# Substitutions in a nanobody against a Rieske domain-containing protein

The target is a Rieske domain-containing protein from an unclassified Alkalinema.

Target sequence: MKRRNFLQWFGLGGLMVNLPTGLVAMLSGCKASVAEGFRKVGSIAELDEKGFFFQEYFTANPLLVVRQPKTPNTLTAVDPICTHQGCVVNWQKEKGAFVCPCHGAVFSPEGKVLQGPADRDLPTYPVELRGQEIWVSSR

Starting nanobody, numbered sequentially rather than by an antibody scheme: QVQLQESGGGLVQAGGSLRLSCVASGRIDSINLLVWFRQAPGKERKFVAAIFRRRPTYAESVKGRFTISRDNAKNTVHLQMNSLKPEDTAVYYCHSFNFKTGEEYWGKGTQVTVSS

Co-folded model of the target and the binder:
């Protein structure tokens, strides 16, 4: 009772004739987005109004999303908890950088350390602009 | 239109304690980063302590001596300063950054003087 015989051999001819098209579409289409862990977090209009998008609760930590200054169609999504001592960085558009107000650590638009005392990059998340929606993966 | 007002500064002997308060005229909540800075004469402004939600962060020079706390119902941030040293002498500034609006606000500062 524990072994499912995958009967591709028998199932291709007989069972495929009787299967609804929706079952095949379910296997090929709907699972890809859920399996990647992407979820809608907000709109690009919000980001463009303020110069950044912030969500207080994305995981246990906040989410901060910006456009990269030199490639504005590319977004960066970071965990804004400063890697030095756990303060929260903000985005300074005029500097094109994430800046920790606590000890002055500076991170590039890609979250890379540019100036200490932090010595580790900000954690980043995969991020996509889907139409006017910001989608971010927690994985 | 948030205004910040510090209080509780003064003159104290080394080894003593002070409690600073910062009251906001508008609402502060979990989305605000609340920070204390200090500036000694002729020096650049330096970080002292911050709080975001329930997470405090301290400058190394004040760890174990200073405690930051917040009371959102009263729109207030506190800095309990114990075991004060002459090098803690400075003007102490309260600062707020709101991640929803991107707005930041500064208080006018309160003087702390620690005599030997």
């Amino acid at each position: 009772m524990k072994r499912r015989n995958f009967l591709q051999w028998f199932g291709l001819g007989g069972l495929m004739v009787n299967l609804p098209t929706g079952l095949v579409a379910m296997l090929s289409g709907c699972k890809a987005s859920v399996a990647e862990g992407f979820r809608k977090v907000g709109s690009i209009a919000e980001l463009d109004e303020k110069g950044f998008f912030f969500q207080e609760y994305f995981t246990a930590n906040p989410l901060l999303v910006v456009r990269q200054p030199k490639t504005p169609n590319t977004l960066t999504a970071v965990d804004p908890i400063c890697t030095h001592q756990g303060c929260v960085v903000n985005w300074q558009k005029e500097k094109g950088a994430f800046v920790c107000p606590c000890h002055g650590a500076v991170f590039s638009p890609e979250g890379k350390v540019l100036q200490g005392p932090a010595d580790r990059d900000l954690p980043t998340y995969p991020v996509e602009l889907r139409g006017q929606e910001i989608w971010v993966s927690s994985r | 239109q948030v205004q910040l007002q510090e209080s509780g500064g003064g003159l104290v002997q080394a080894g003593g304690s002070l409690r600073l308060s910062c009251v906001a005229s508008g609402r502060i909540d979990s989305i605000n980063l609340l920070v204390w800075f200090r500036q000694a004469p002729g020096k650049e402004r330096k970080f002292v302590a911050a709080i975001f939600r329930r997470r405090p962060t301290y400058a190394e020079s004040v760890k174990g001596r200073f405690t930051i706390s917040r009371d959102n119902a009263k729109n207030t941030v506190h800095l309990q300063m114990n075991s004060l040293k002459p090098e803690d002498t400075a003007v102490y500034y309260c600062h707020s950054f709101n991640f929803k609006t991107g707005e930041e606000y500064w208080g006018k500062g309160t003087q702390v003087t620690v005599s030997s």

All structures and binding effects here are computed predictions, not experimental findings.

## L33Q

Is L33Q harmful or helpful to the complex?

It is predicted to help, and the variant becomes the current lead. In CDR1, leucine rests against the target's C87 and P101, whereas glutamine lies against target V88 and hydrogen bonds to its backbone. The amide probably helps by satisfying a backbone group that leucine cannot. Elsewhere, binder R53 gains a salt bridge to target E56, and binder T57 meets target C87.

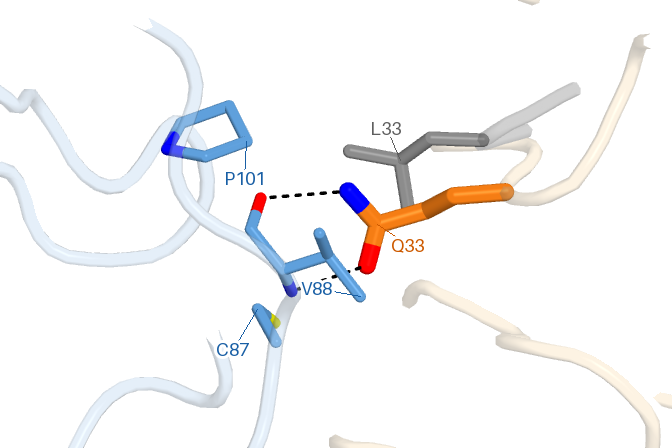
L33Q, with the old side chain in gray, the new one in orange and target residues C87, V88 and P101 in blue. These views use one predicted model apiece and draw its polar contacts as dashes; the discussion ignores those that don't recur across predictions.

## Q33F

Does the nanobody bind worse than the current lead after Q33F?

Yes, it is predicted to bind far worse, so Q33 stays. The ring touches the target's C87, V88 and P101 but cannot make the hydrogen bond to V88. A broader nonpolar contact seems a poor exchange for that bond.

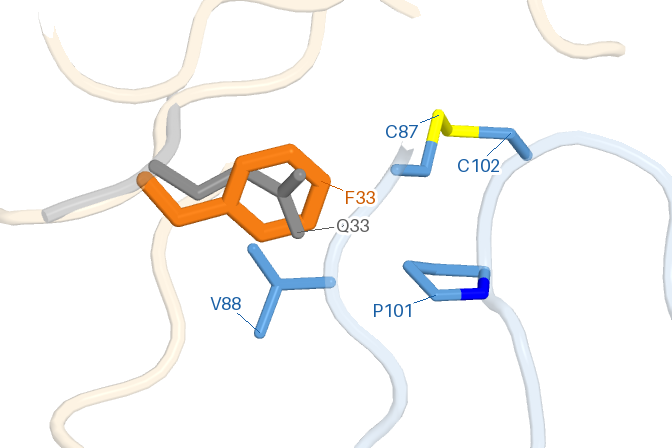
Q33F beside target residues C87, V88, P101 and C102.

## F97L

Should F97L be considered a downgrade from the current lead?

Yes, it is a predicted downgrade and is dropped. Leucine keeps this CDR3 position against target N90, but the binder's nearby F99 loses touch with N90. The larger ring may help hold the loop in place.

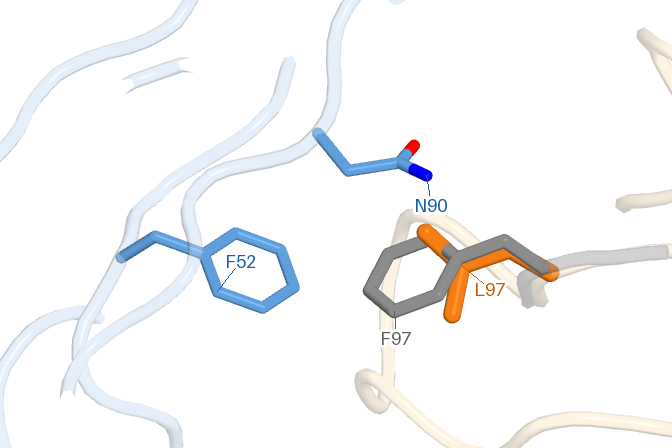
F97L with target residues F52 and N90.

## T101E

What is the call on T101E: keep, cut or indifferent?

Indifferent, since modelled binding is flat, and T101 remains. Either side chain at this CDR3 position only grazes target K50, and glutamate forms no salt bridge with it. Binder Q33 picks up a contact with target C87, to no evident benefit.

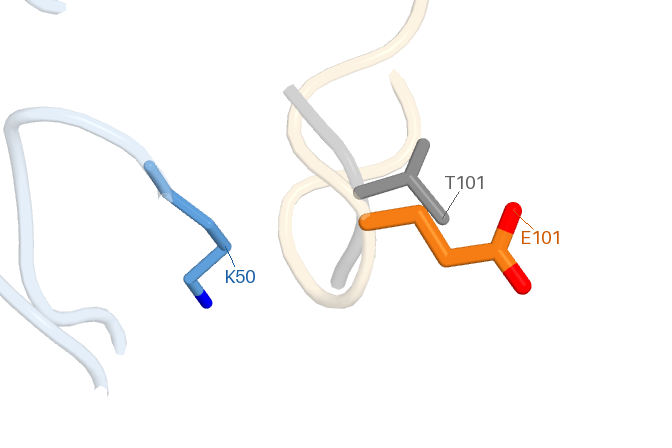
T101E near target residue K50.

## N98L

Does N98L weaken or strengthen binding?

It strengthens predicted binding and joins L33Q in the current lead. Neither asparagine nor leucine makes lasting contact with the target, so contacts do not explain the gain. An effect on the shape of CDR3, between the binder's F97 and F99, is one possibility.

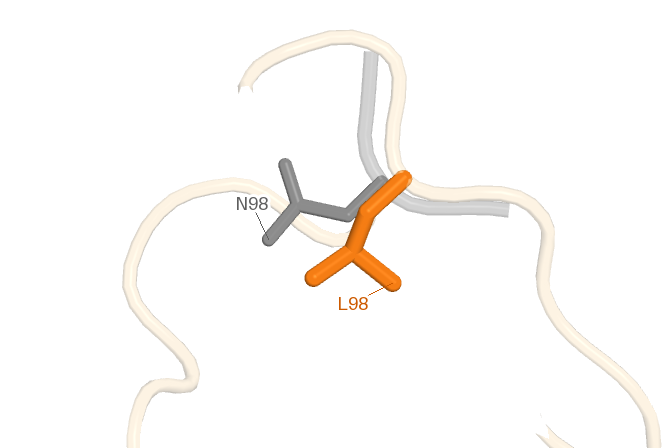
N98L, with no target residue close enough to be drawn.

## R55Y

Suppose R55Y is present. Does the nanobody become a poorer binder?

No, it is expected to be about as good as before, and the current lead retains R55. This CDR2 arginine only brushes the target's I81 and G86, and tyrosine finds no stable partner, so there appears to be little to lose or gain.

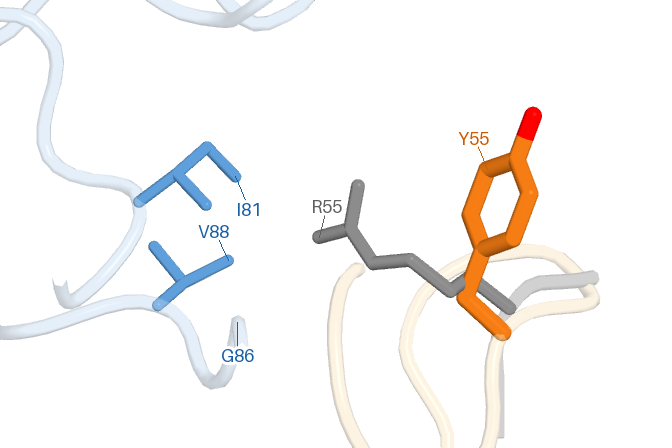
R55Y with target residues I81, G86 and V88.

## G102I

Does G102I help or harm the complex?

It does great harm in the prediction and is discarded. Glycine in CDR3 scarcely reaches target F52. Isoleucine presses against the target's K50 and F52, while a backbone hydrogen bond that binder F99 makes to K50 in the current lead disappears. The branched side chain may crowd the loop or prevent a conformation that glycine allows.

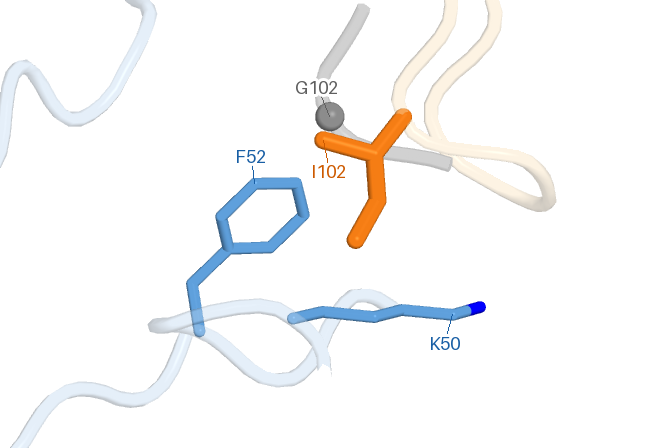
G102I beside target residues K50 and F52.

## F97Q

Is the nanobody a worse binder with F97Q?

Yes, computed binding is worse, and F97 stays. In the current lead the ring lies against the target's F52 and N90. Glutamine hydrogen bonds to N90 but leaves F52. Binder F99 also loses its hold on target K50 and F52, and binder N32 parts from target F54. The new bond apparently cannot replace the ring's support of this patch.

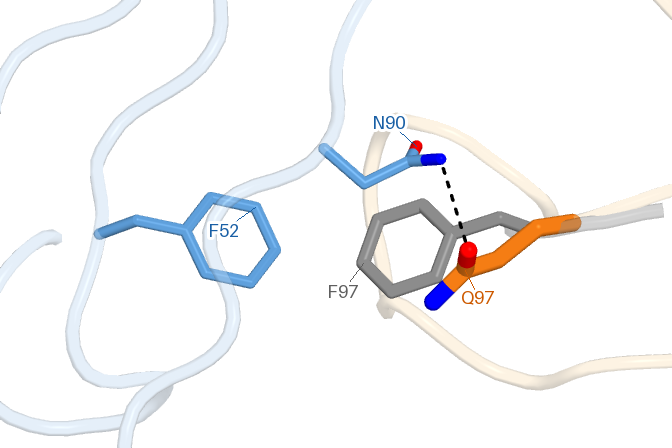
F97Q with target residues F52 and N90.

## F99Q/T101S

Does F99Q/T101S count as a downgrade?

Yes, by prediction it does, and neither CDR3 substitution is kept. Binder F99 covers the target's F52, F54, V88 and N90 and bonds through its backbone to K50, whereas glutamine retains only the F54 contact. Serine at binder position 101 stays marginal, skimming target K50 and F52. Losing the ring is a plausible cause, but this step does not separate the substitutions.

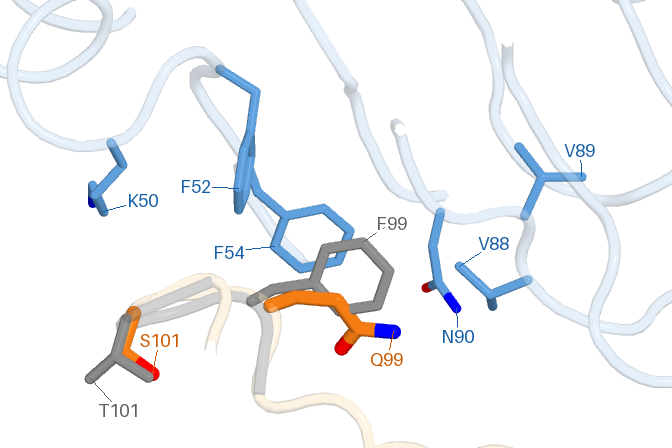
F99Q/T101S with target residues K50, F52, F54, V88, V89 and N90.

## A59L

Is A59L one to keep, one to cut or a matter of indifference?

A matter of indifference: predicted binding is level, and A59 remains. This CDR2 alanine sits at the fringe of target H103, and the longer leucine makes no persistent contact. Binder N32 loses touch with target F54 at no apparent cost.

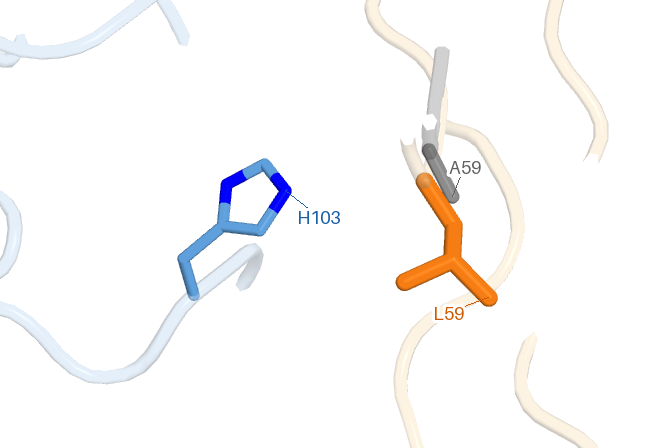
A59L near target residue H103.

## R53M/Y58R

Does R53M/Y58R weaken or strengthen binding?

It strengthens modelled binding, and both CDR2 substitutions enter the current lead. Binder R53 has a salt bridge to target E56, hydrogen bonds to the backbone of target E56 and A60, and contact with target Y57. Methionine gives up the polar bonds and lies against E56 and Y57. Binder position 58 only grazes target Q85, before and after.

Elsewhere, binder F47 gains contact with target C87 and binder F52 with target F54, while binder N32 leaves F54. Exposed polar bonds compete with water, so nonpolar packing may serve as well here, but neither substitution can be credited alone.

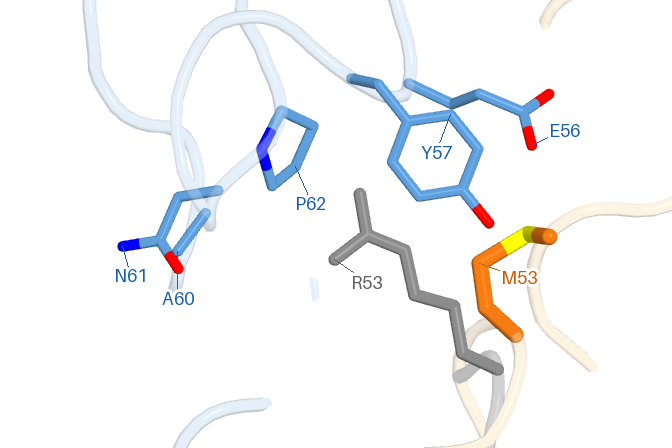
R53M with target residues E56, Y57, A60, N61 and P62.

## F52Y/F99L

With F52Y/F99L in place, is the nanobody a poorer binder?

Yes, it is expected to be a far poorer one, and the pair is dropped. The binder's F52, in CDR2, sits against target F54, P62 and V88. Tyrosine trades F54 for target I81 and hydrogen bonds to target E56. Leucine at binder position 99 keeps target F54 and V88 but loses target F52, N90 and the bond to K50.

Binder T57 also leaves target C87, and binder F97 leaves target F52. The aromatic packing seems broadly disturbed, though each substitution's share is unknown.

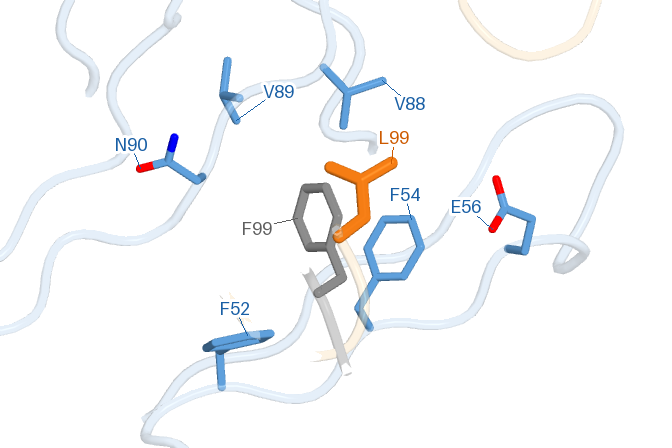
F99L with target residues F52, F54, E56, V88, V89 and N90.

## F99M

Is F99M harmful or helpful?

It is predicted to be harmful, so F99 stays. Methionine preserves the backbone bond to target K50 and the contact with target F54, but loses the target's F52, V88 and N90. Because this substitution comes alone, it suggests that hydrophobicity is not enough and that the broad, flat ring matters.

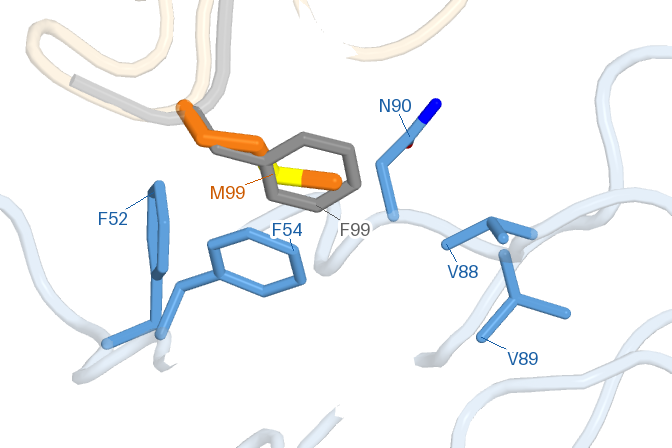
F99M with target residues F52, F54, V88, V89 and N90.

## T57I

Does T57I leave the nanobody binding worse than the current lead?

No, computed binding is about the same, and T57 is retained. Isoleucine keeps this CDR2 position against the target's Q85 and C87 and adds G86, whose backbone now hydrogen bonds to binder R55. The threonine hydroxyl seems dispensable, yet the added contacts bring no clear gain.

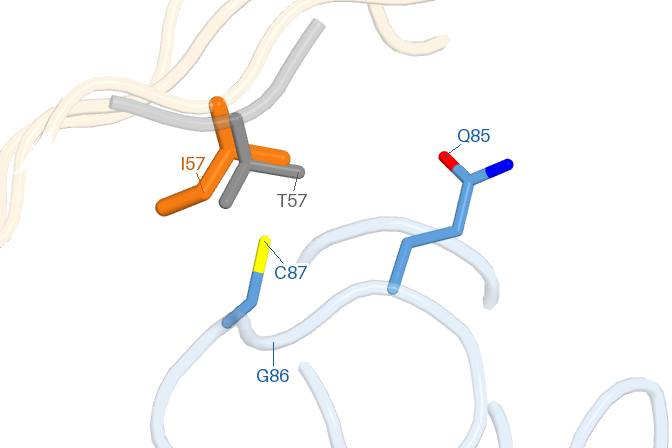
T57I beside target residues Q85, G86 and C87.

## Q33V

Should Q33V be regarded as a downgrade?

Yes, the predicted downgrade is large, and Q33 stays. Valine hardly reaches target V88, and the hydrogen bond to its backbone is gone. A new bond from binder R55 to the backbone of target A60 does not compensate. Leucine, phenylalanine and valine all trail glutamine here, which points to its amide and reach.

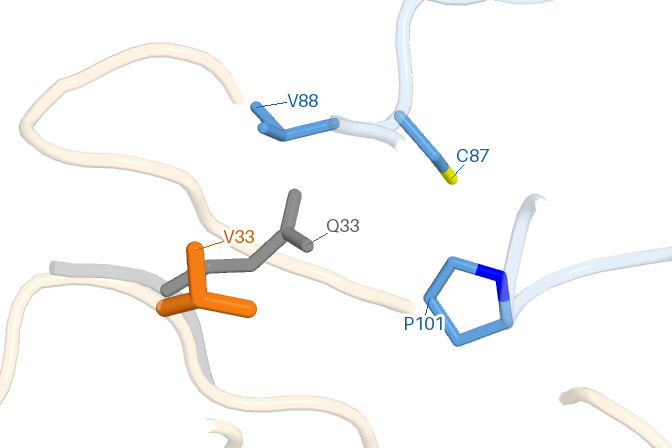
Q33V with target residues C87, V88 and P101.

## F97D

What is the verdict on F97D: keep, cut or indifferent?

Cut, because modelled binding falls sharply. Aspartate hydrogen bonds to target N90 but gives up the ring's packing against target F52 and N90. Like leucine and glutamine it lacks an aromatic face, and partly burying its charge may add a further cost.

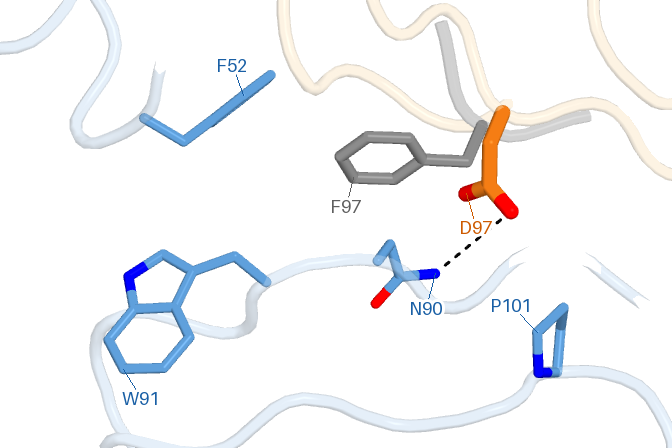
F97D with target residues F52, N90, W91 and P101.

## R58K

Does R58K weaken or strengthen binding?

Neither, as predicted binding holds steady, and R58 remains. Both side chains are positively charged and only skim target Q85 from CDR2, which fits the lack of change.

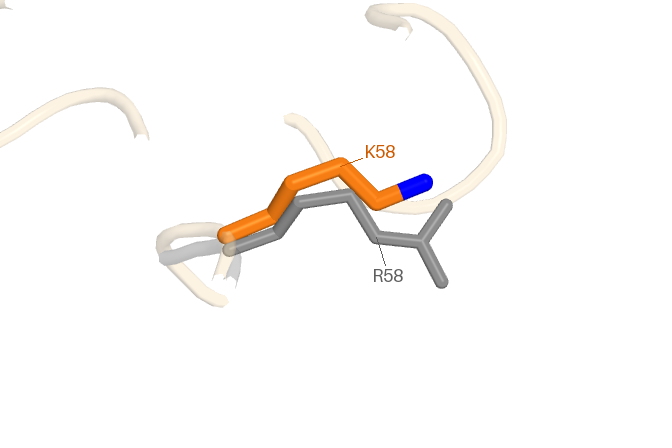
R58K, with no target residue near enough to be shown.

## L33Q/R53M/Y58R/N98L

The best design overall carries these four substitutions. It is predicted to bind far better than the starting nanobody, and its interface is modelled with confidence.

Final sequence: QVQLQESGGGLVQAGGSLRLSCVASGRIDSINQLVWFRQAPGKERKFVAAIFMRRPTRAESVKGRFTISRDNAKNTVHLQMNSLKPEDTAVYYCHSFLFKTGEEYWGKGTQVTVSS

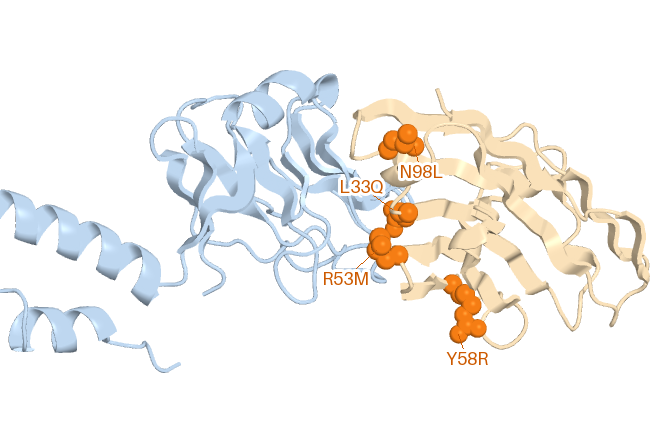
The final complex, with the target in pale blue, the binder in pale orange and the side chains changed by L33Q/R53M/Y58R/N98L as orange spheres.

What does this target want from a binder?

The predictions favor a glutamine at binder position 33 that bonds to the backbone of target V88, with aromatic packing nearby. Phenylalanines at binder positions 97 and 99 together cover the target's F52, F54, V88 and N90. Binder F52 lies on target F54, P62 and V88, and framework F47 on target C87, C102 and H103, though neither is tested alone. The predictions also favor the binder's L98, for unclear reasons, and its M53 and R58 as a pair. Binder positions 55, 57, 59 and 101 tolerate the single substitutions tried, and 58 accepts lysine.

They argue against nonpolar replacements for the binder's Q33, loss of the ring at 97 or 99, and a bulky side chain such as isoleucine at 102. New contacts tend not to pay when they cost the bond to target V88 or the aromatic packing of CDR3.